Researcher: The target is a PRC-barrel domain protein from Phyllobacteriaceae: MLKLKHSAFLAAALASSTAFAQGAWTKLEDNVQVPAIGATVDQVEDLDVHNASGTKIGEVDDVLGTDASTPSALVVEFEQGGAYPKEEIVVPLDQFTWENNRLTLNVDAEGVSAMEIWND

The starting nanobody, numbered sequentially along its chain, is: QVQLQESGGGLVQAGGSLRLSCAASGSISSFIVVGWYRQAPGKLRELVAAITSNGYTRYADSVKGRFTISRDNAKNTVYLQMNSLKAEDTAVYYCNAIYATTLSQTKYWGQGTQVTVSS

Backbone model:
């Protein structure tokens, strides 16, 4: 099926992972505050993501909001070779815990595999 | 506590259709994602289709164009419409939901419904 790389003309109905979901998100500007972490978007975009055991499983790639000032989700790029998806995944912010300068994802790989794929 | 109950499974000939339902009981405040998974004998459980709270859907490559996931929020039910069924679709189908709770992440599984596609 047709995939949209640089220009979005028509979204195929069954390519819903790309067109419909991305129309609902706003990439936040670097200086926007992310209160759950106590940091700016720029600072959050550098964070490693860990599982509950403390193992690094990926990195934050972007911070998304439902508007220009309301952080709602993180885009995560997972390390290859594990159980996590190869795609970048939109993970709701409430699925993370921030403690001791560590960002922990509370959802296992199976749950992440059901979440929205980020195609920006 | 939330309980998920699948229904709609059964025996169907190849090329046929089935509609699975996943009804949630108890208190539901919100879910992050509801997914349909399947497991055939001797195989690992795999994601078939998922729908997020904001309406994003995704499908396994093997079912794209044949299966459609949808939801009815008024009935607290998620559906999987399965068309053009193949023998390879034979499996136990499970509904799974992930809820937005920061104190204890809670995944809920249904008990499964058997789908058997005869050739």
């Amino acid at each position: 099926m047709l995939k949209l790389k640089h220009s979005a003309f028509l979204a195929a109905a069954l390519a819903s992972s790309t067109a419909f979901a991305q129309g609902a998100w706003t990439k936040l500007e670097d200086n926007v505050q992310v209160p759950a972490i106590g940091a700016t978007v720029d600072q959050v975009e550098d964070l490693d993501v860990h599982n509950a055991s403390g193992t690094k499983i990926g990195e934050v790639d972007d911070v998304l909001g439902t508007d220009a000032s309301t952080p709602s989700a993180l885009v995560v790029e997972f390390e290859q070779g594990g159980a996590y998806p190869k795609e970048e995944i939109v993970v709701p912010l409430d699925q993370f815990t921030w403690e001791n300068n560590r960002l922990t994802l509370n959802v296992d790989a199976e749950g992440v595999s059901a979440m929205e794929i980020w195609n920006d | 506590q939330v309980q998920l109950q699948e229904s709609g499974g059964g025996l169907v000939q190849a090329g046929g259709s089935l509609r699975l339902s996943c009804a949630a009981s108890g208190s539901i405040s919100s879910f992050i994602v509801v997914g349909w998974y399947r497991q055939a004998p001797g195989k690992l459980r795999e994601l078939v289709a998922a729908i997020t709270s904001n309406g994003y859907t995704r499908y396994a490559d093997s079912v794209k164009g044949r299966f459609t996931i949808s939801r009815d929020n008024a009935k607290n039910t998620v559906y999987l419409q399965m068309n053009s069924l193949k023998a390879e679709d034979t499996a136990v189908y499970y509904c799974n939901a992930i809820y937005a709770t920061t104190l204890s992440q809670t995944k809920y599984w249904g008990q499964g419904t058997q789908v058997t596609v005869s050739s």

How does it sit?

Modeller: Every structure and outcome here is computed, with nothing measured. CDR2 lies along target residues 113 to 117, and CDR3 reaches target D94, V107 and D108. Binder R45 and K107 form salt bridges with target E110. This design is our first reference, the running best against which each trial is compared.

Researcher: Is Y56F+Q105L predicted to bind worse?

Modeller: Yes, far worse, with no reliable pose. In CDR2, Y56 rested on target E116 and hydrogen-bonded to the target's I117 backbone, which phenylalanine's side chain cannot do. CDR3's Q105 had no stable contact, but its substitution may also matter.

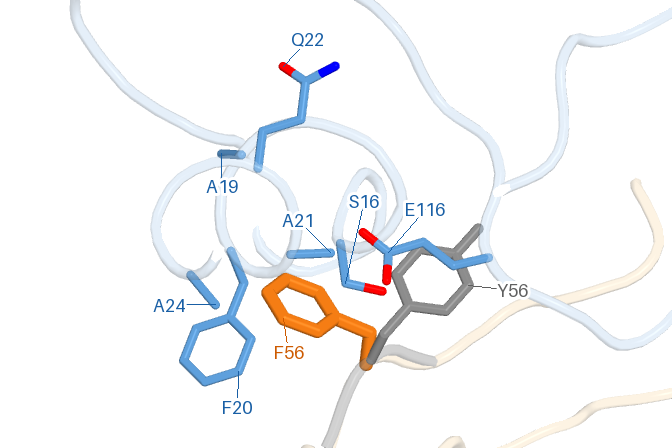
Y56F overlaid on the earlier pose near target Q22 and E116, with the old side chain gray, the new orange and target residues blue. These views use one predicted model apiece and draw its polar contacts as dashes; some don't hold up in repeat predictions, and the text doesn't count them.

Researcher: Is Y56R+T102S predicted to be the better binder?

Modeller: Yes, and it becomes the reference. R56 forms a salt bridge with target E116, lies against target W25 and hydrogen-bonds to the target's G23 backbone. Arginine's length and charge seem suited to this acidic and aromatic patch. CDR3 position 102, previously unengaged, now meets target Q95, F96 and T97, so either substitution could contribute.

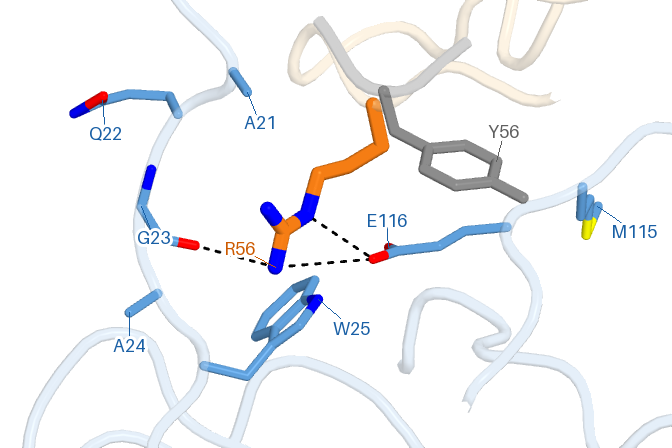
Y56R with target G23, W25 and E116.

Researcher: Does A100Q+Q105I enhance predicted binding?

Modeller: No, it falls sharply, and the placement becomes uncertain. In the reference's CDR3, A100's backbone bonds to target Q95, while Q105 now hydrogen-bonds to target D108. Isoleucine lacks that polar group, and glutamine may crowd position 100.

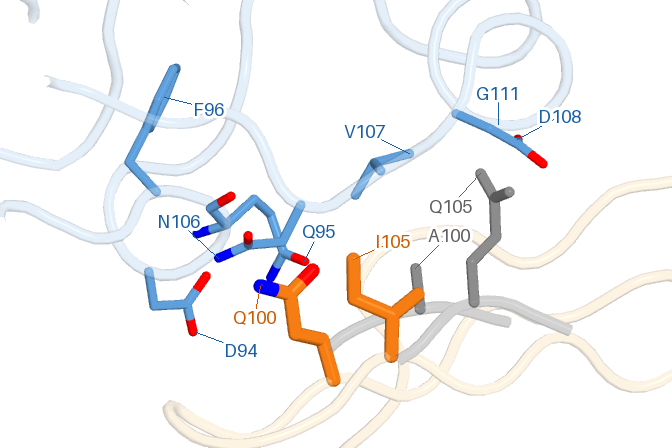
Q105I and A100Q with target Q95, V107 and D108.

Researcher: How would you tag the prediction for G55Q+R58K: better, worse or tie?

Modeller: Better, so both CDR2 substitutions carry forward. K58 keeps arginine's hydrogen bonds to the target backbone at S113 and M115, while Q55 finds no lasting partner. The pose shifts, bringing binder S53 to target D94 and binder N54 to target P92. That repositioning may explain the gain.

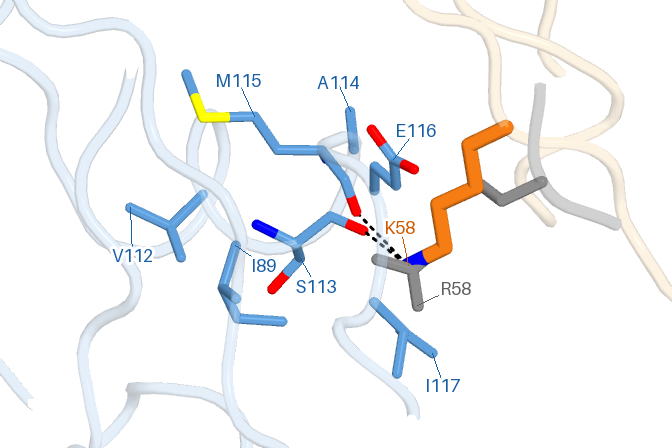
R58K with target S113, A114, M115 and I117.

Researcher: Is K58R+K107R expected to bind worse?

Modeller: No, about equally, and the reference stays. Position 58 keeps its bonds to the target backbone, and CDR3's R107 keeps the salt bridges to target D108 and E110. Either long, basic side chain appears acceptable at both sites.

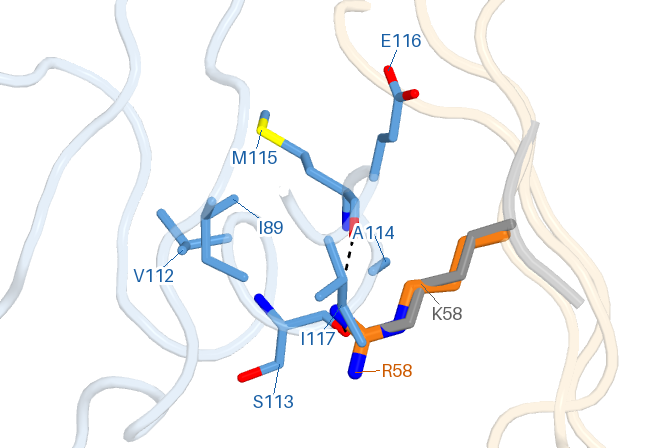
K58R with target S113, M115 and I117.

Researcher: Is S53R+K107D the better binder in the prediction?

Modeller: No, far worse, without a dependable pose. Aspartate replaces a lysine paired with target D108 and E110, presumably turning attraction into repulsion. Arginine may also be too large where CDR2's S53 bonded to target D94.

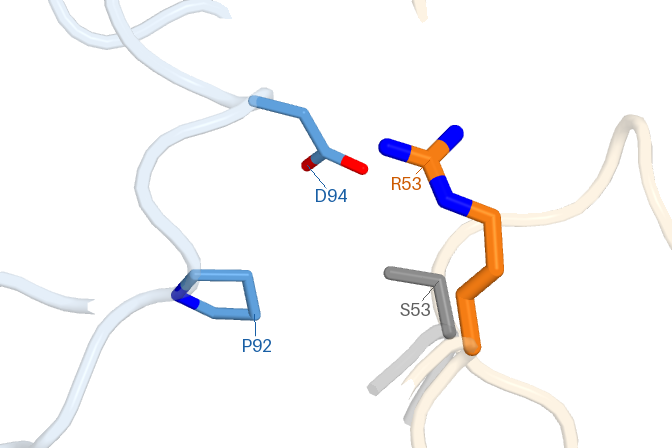
S53R overlaid on the earlier pose near target P92 and D94.

Researcher: Is predicted binding enhanced by S53K+T101L?

Modeller: No, greatly diminished. K53 turns serine's hydrogen bond with target D94 into a salt bridge, but binder I32 and N54 leave target P92. CDR3's T101 only grazed target N106, and leucine finds no stable partner. The new charge pair may cost the surrounding fit.

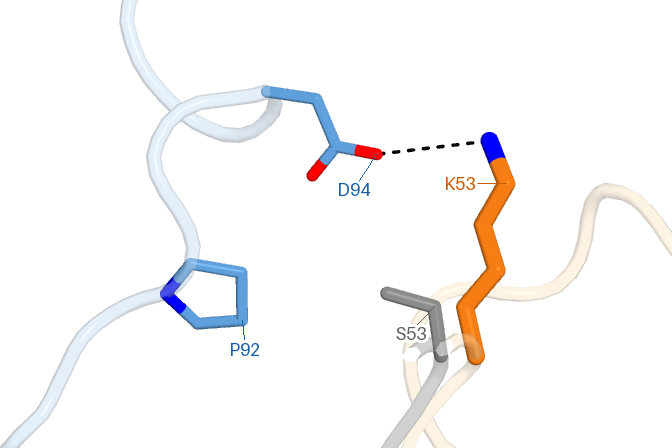
S53K with target P92 and D94.

Researcher: Better, worse or tie for N54W+Q105H, as modelled?

Modeller: Far worse, with no trustworthy placement. Tryptophan may not fit where N54 rests on target P92, and histidine may not reproduce Q105's hydrogen bonds to target D108.

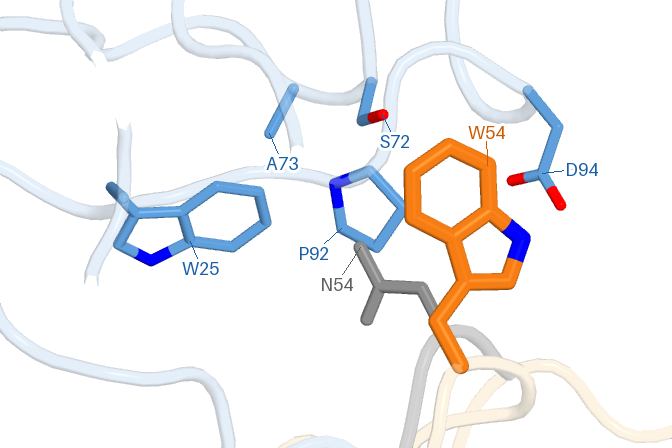
N54W overlaid on the earlier pose near target W25, S72 and P92.

Researcher: Should we expect T52S+A100Y to bind worse?

Modeller: Yes, much worse, and no convincing pose emerges. Serine removes a methyl group from CDR2's T52, which touched target P92. A100 sat against target N106 and V107, where a tyrosine ring plausibly lacks room.

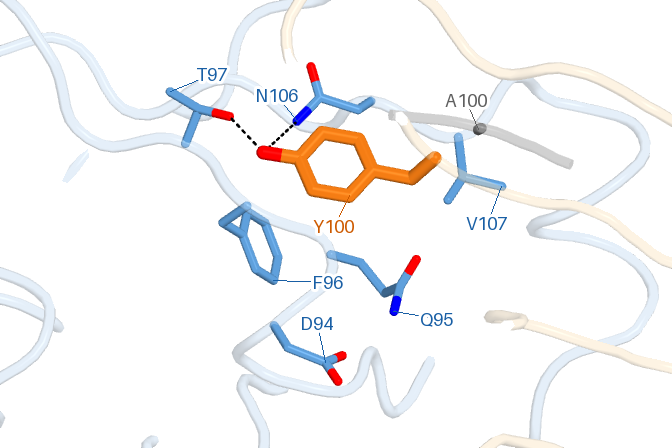
A100Y with target Q95, N106 and V107.

Researcher: Does I32S+T57I come out as the better predicted binder?

Modeller: Yes, it is the new reference. In CDR1, S32 trades isoleucine's packing on target P92, Q95 and M115 for a hydrogen bond to that glutamine, which binder S53 now also bonds. CDR2 position 57, scarcely engaged before, gains a backbone hydrogen bond to target Q22. These polar links may outweigh the lost packing, though neither substitution is isolated.

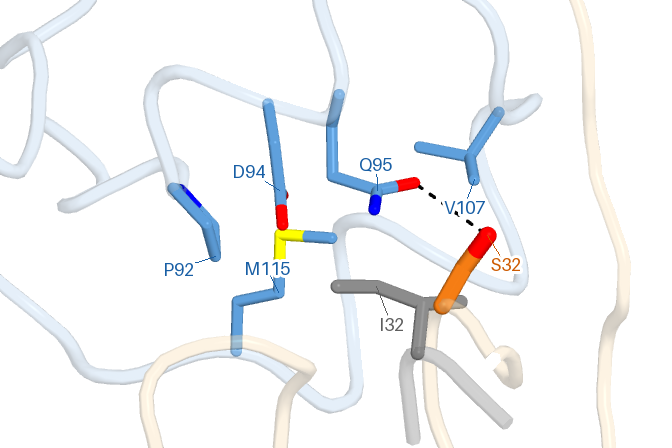
I32S with target P92, Q95 and M115.

Researcher: Does I98V+Q105Y improve computed binding?

Modeller: No, it drops steeply, leaving the pose unresolved. CDR3's I98 only brushed target V107 and G111, whereas Q105 bonded to both the backbone and side chain of target D108. Losing that amide seems the likelier cause.

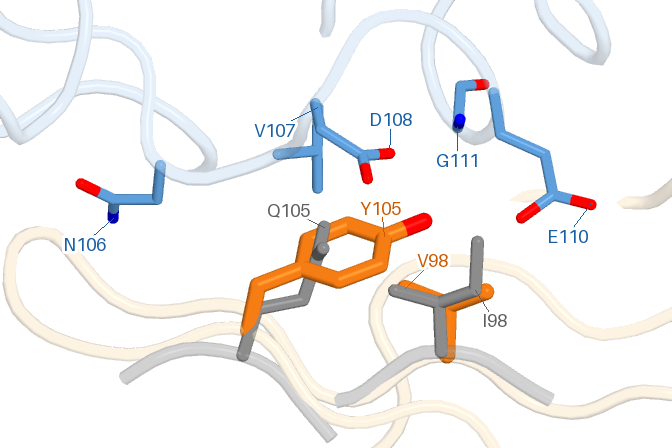
Q105Y and I98V overlaid on the earlier pose near target V107, D108 and G111.

Researcher: Which predicted tag fits S53V+Q55I: better, worse or tie?

Modeller: Worse. V53 packs against target P92 but gives up serine's hydrogen bonds to target D94 and Q95. Position 55 hardly reaches target Q22 either way, which points toward the missing hydroxyl.

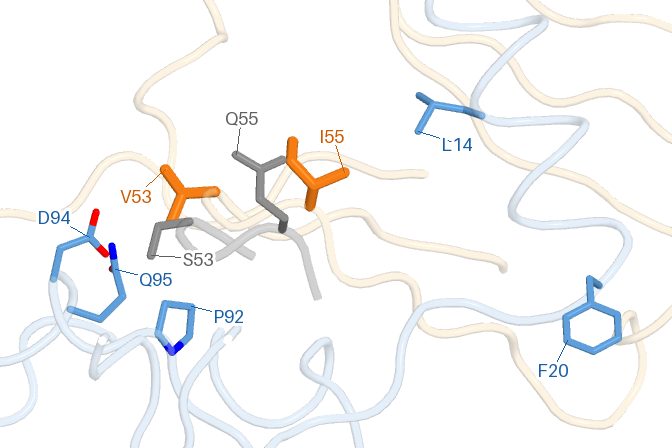
S53V and Q55I with target P92, D94 and Q95.

Researcher: Is K58L+K107Y predicted to bind worse?

Modeller: Yes, far worse, with no reliable placement. Leucine cannot supply K58's hydrogen bond to the target's S113 backbone, and tyrosine cannot form K107's salt bridges with target D108 and E110. Either loss might suffice.

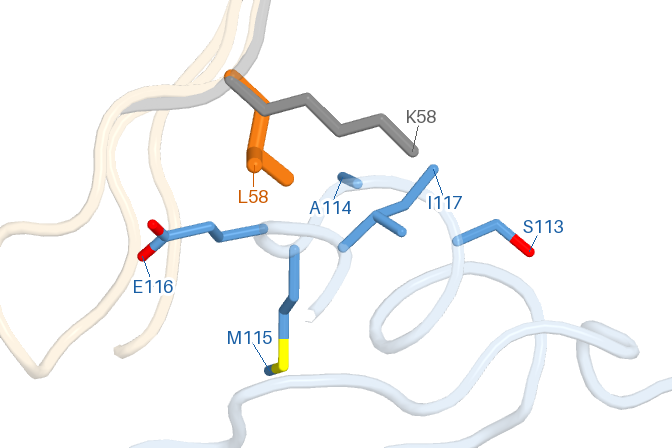
K58L overlaid on the earlier pose near target S113, A114 and I117.

Researcher: Would S53A+R56L be the better modelled binder?

Modeller: No, much worse. A53 merely skims target D94 and Q95. L56 touches target W25 and P92, but arginine's links to target G23 and E116 disappear, as does binder I57's bond to target Q22. Nonpolar contact seems a poor replacement here.

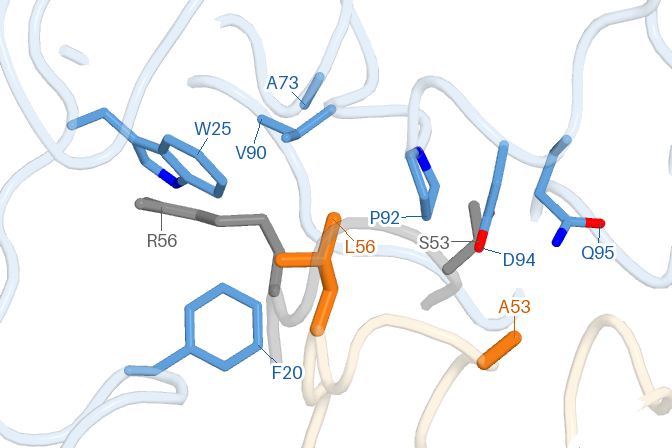
R56L and S53A with target W25, P92, D94 and Q95.

Researcher: Is binding expected to improve with N54A+I57W?

Modeller: No, it is diminished. A54 still touches target P92, and W57 keeps the backbone bond to target Q22 while adding packing there and on target A21. The contacts don't explain this decline.

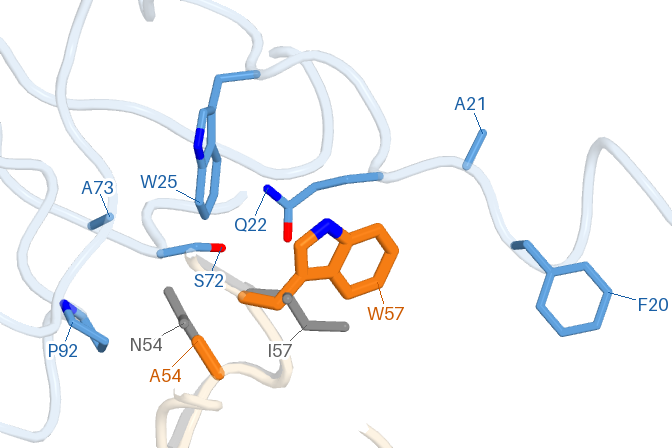
I57W and N54A with target A21, Q22 and P92.

Researcher: How is T52R+R56D tagged in the prediction?

Modeller: Far worse, without a credible pose. D56 puts a negative charge where arginine paired with target E116, and R52 probably crowds the spot where threonine met target P92 and M115.

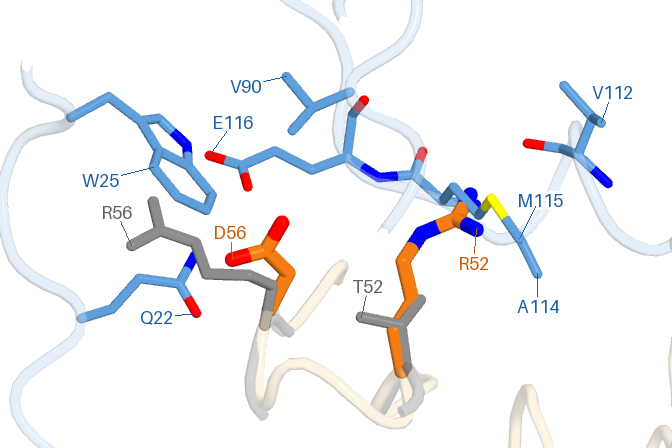
R56D and T52R overlaid on the earlier pose near target W25, M115 and E116.

Researcher: Is R56I+S102D expected to bind worse?

Modeller: Yes, by a wide margin. I56 packs on target W25, P92 and E116 but loses the salt bridge and the bond to target G23. S102 rested on target T97, which aspartate scarcely reaches. As with leucine, packing alone seems insufficient at 56.

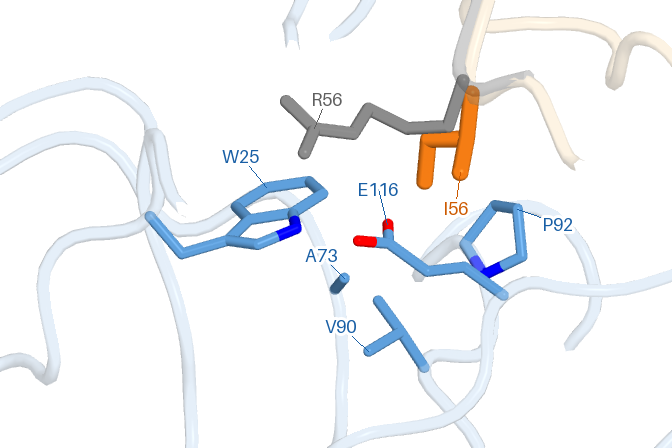
R56I with target W25, P92 and E116, the old binder overlaid on the new pose.

Researcher: Is R56F+K58V predicted to be the better binder?

Modeller: No, far worse, and its placement is uncertain. Both CDR2 side chains lose their charge and their means of bonding to the target backbone, at G23 and S113 respectively. That plausibly loosens the whole loop's hold.

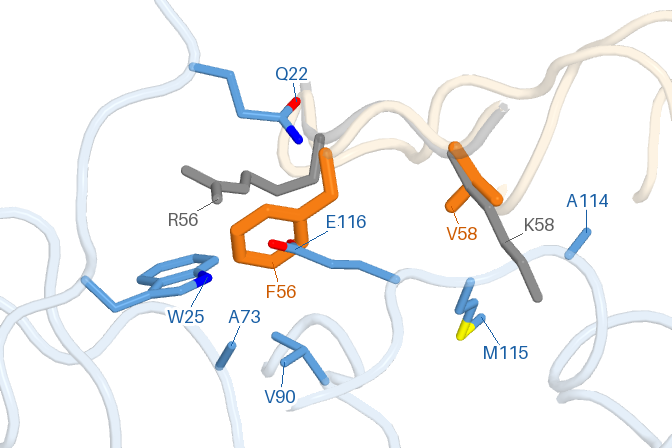
R56F and K58V overlaid on the earlier pose near target W25, A114 and E116.

Researcher: Which design is best overall?

Modeller: The one carrying I32S+G55Q+Y56R+T57I+R58K+T102S. It is predicted to bind far better than the start, with a confidently modelled interface: QVQLQESGGGLVQAGGSLRLSCAASGSISSFSVVGWYRQAPGKLRELVAAITSNQRIKYADSVKGRFTISRDNAKNTVYLQMNSLKAEDTAVYYCNAIYATSLSQTKYWGQGTQVTVSS

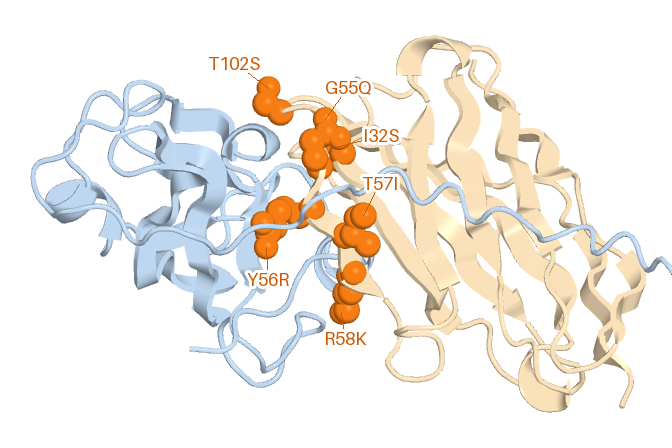
The final complex, with the target pale blue, the binder pale orange and side chains differing from the start as orange spheres.

Researcher: What does this target want from a binder?

Modeller: The predictions favor long, basic side chains at three binder positions: arginine at 56 for target G23, W25 and E116, lysine or arginine at 58 for the target backbone around S113, and either at 107 for target D108 and E110. They favor serines at 32 and 53 for the target's D94 and Q95 patch, and glutamine at 105 for target D108. Compact binder residues at 52, 54, 100 and 102 fit against target P92, M115, V107 and T97, while binder I57's backbone holds target Q22.

Since substitutions came in pairs, these individual preferences are inferences. They argue against acidic or hydrophobic replacements for the basic residues, against removing the hydroxyl at 53 or the amide at 105, and against bulky side chains at 52, 53, 54 and 100.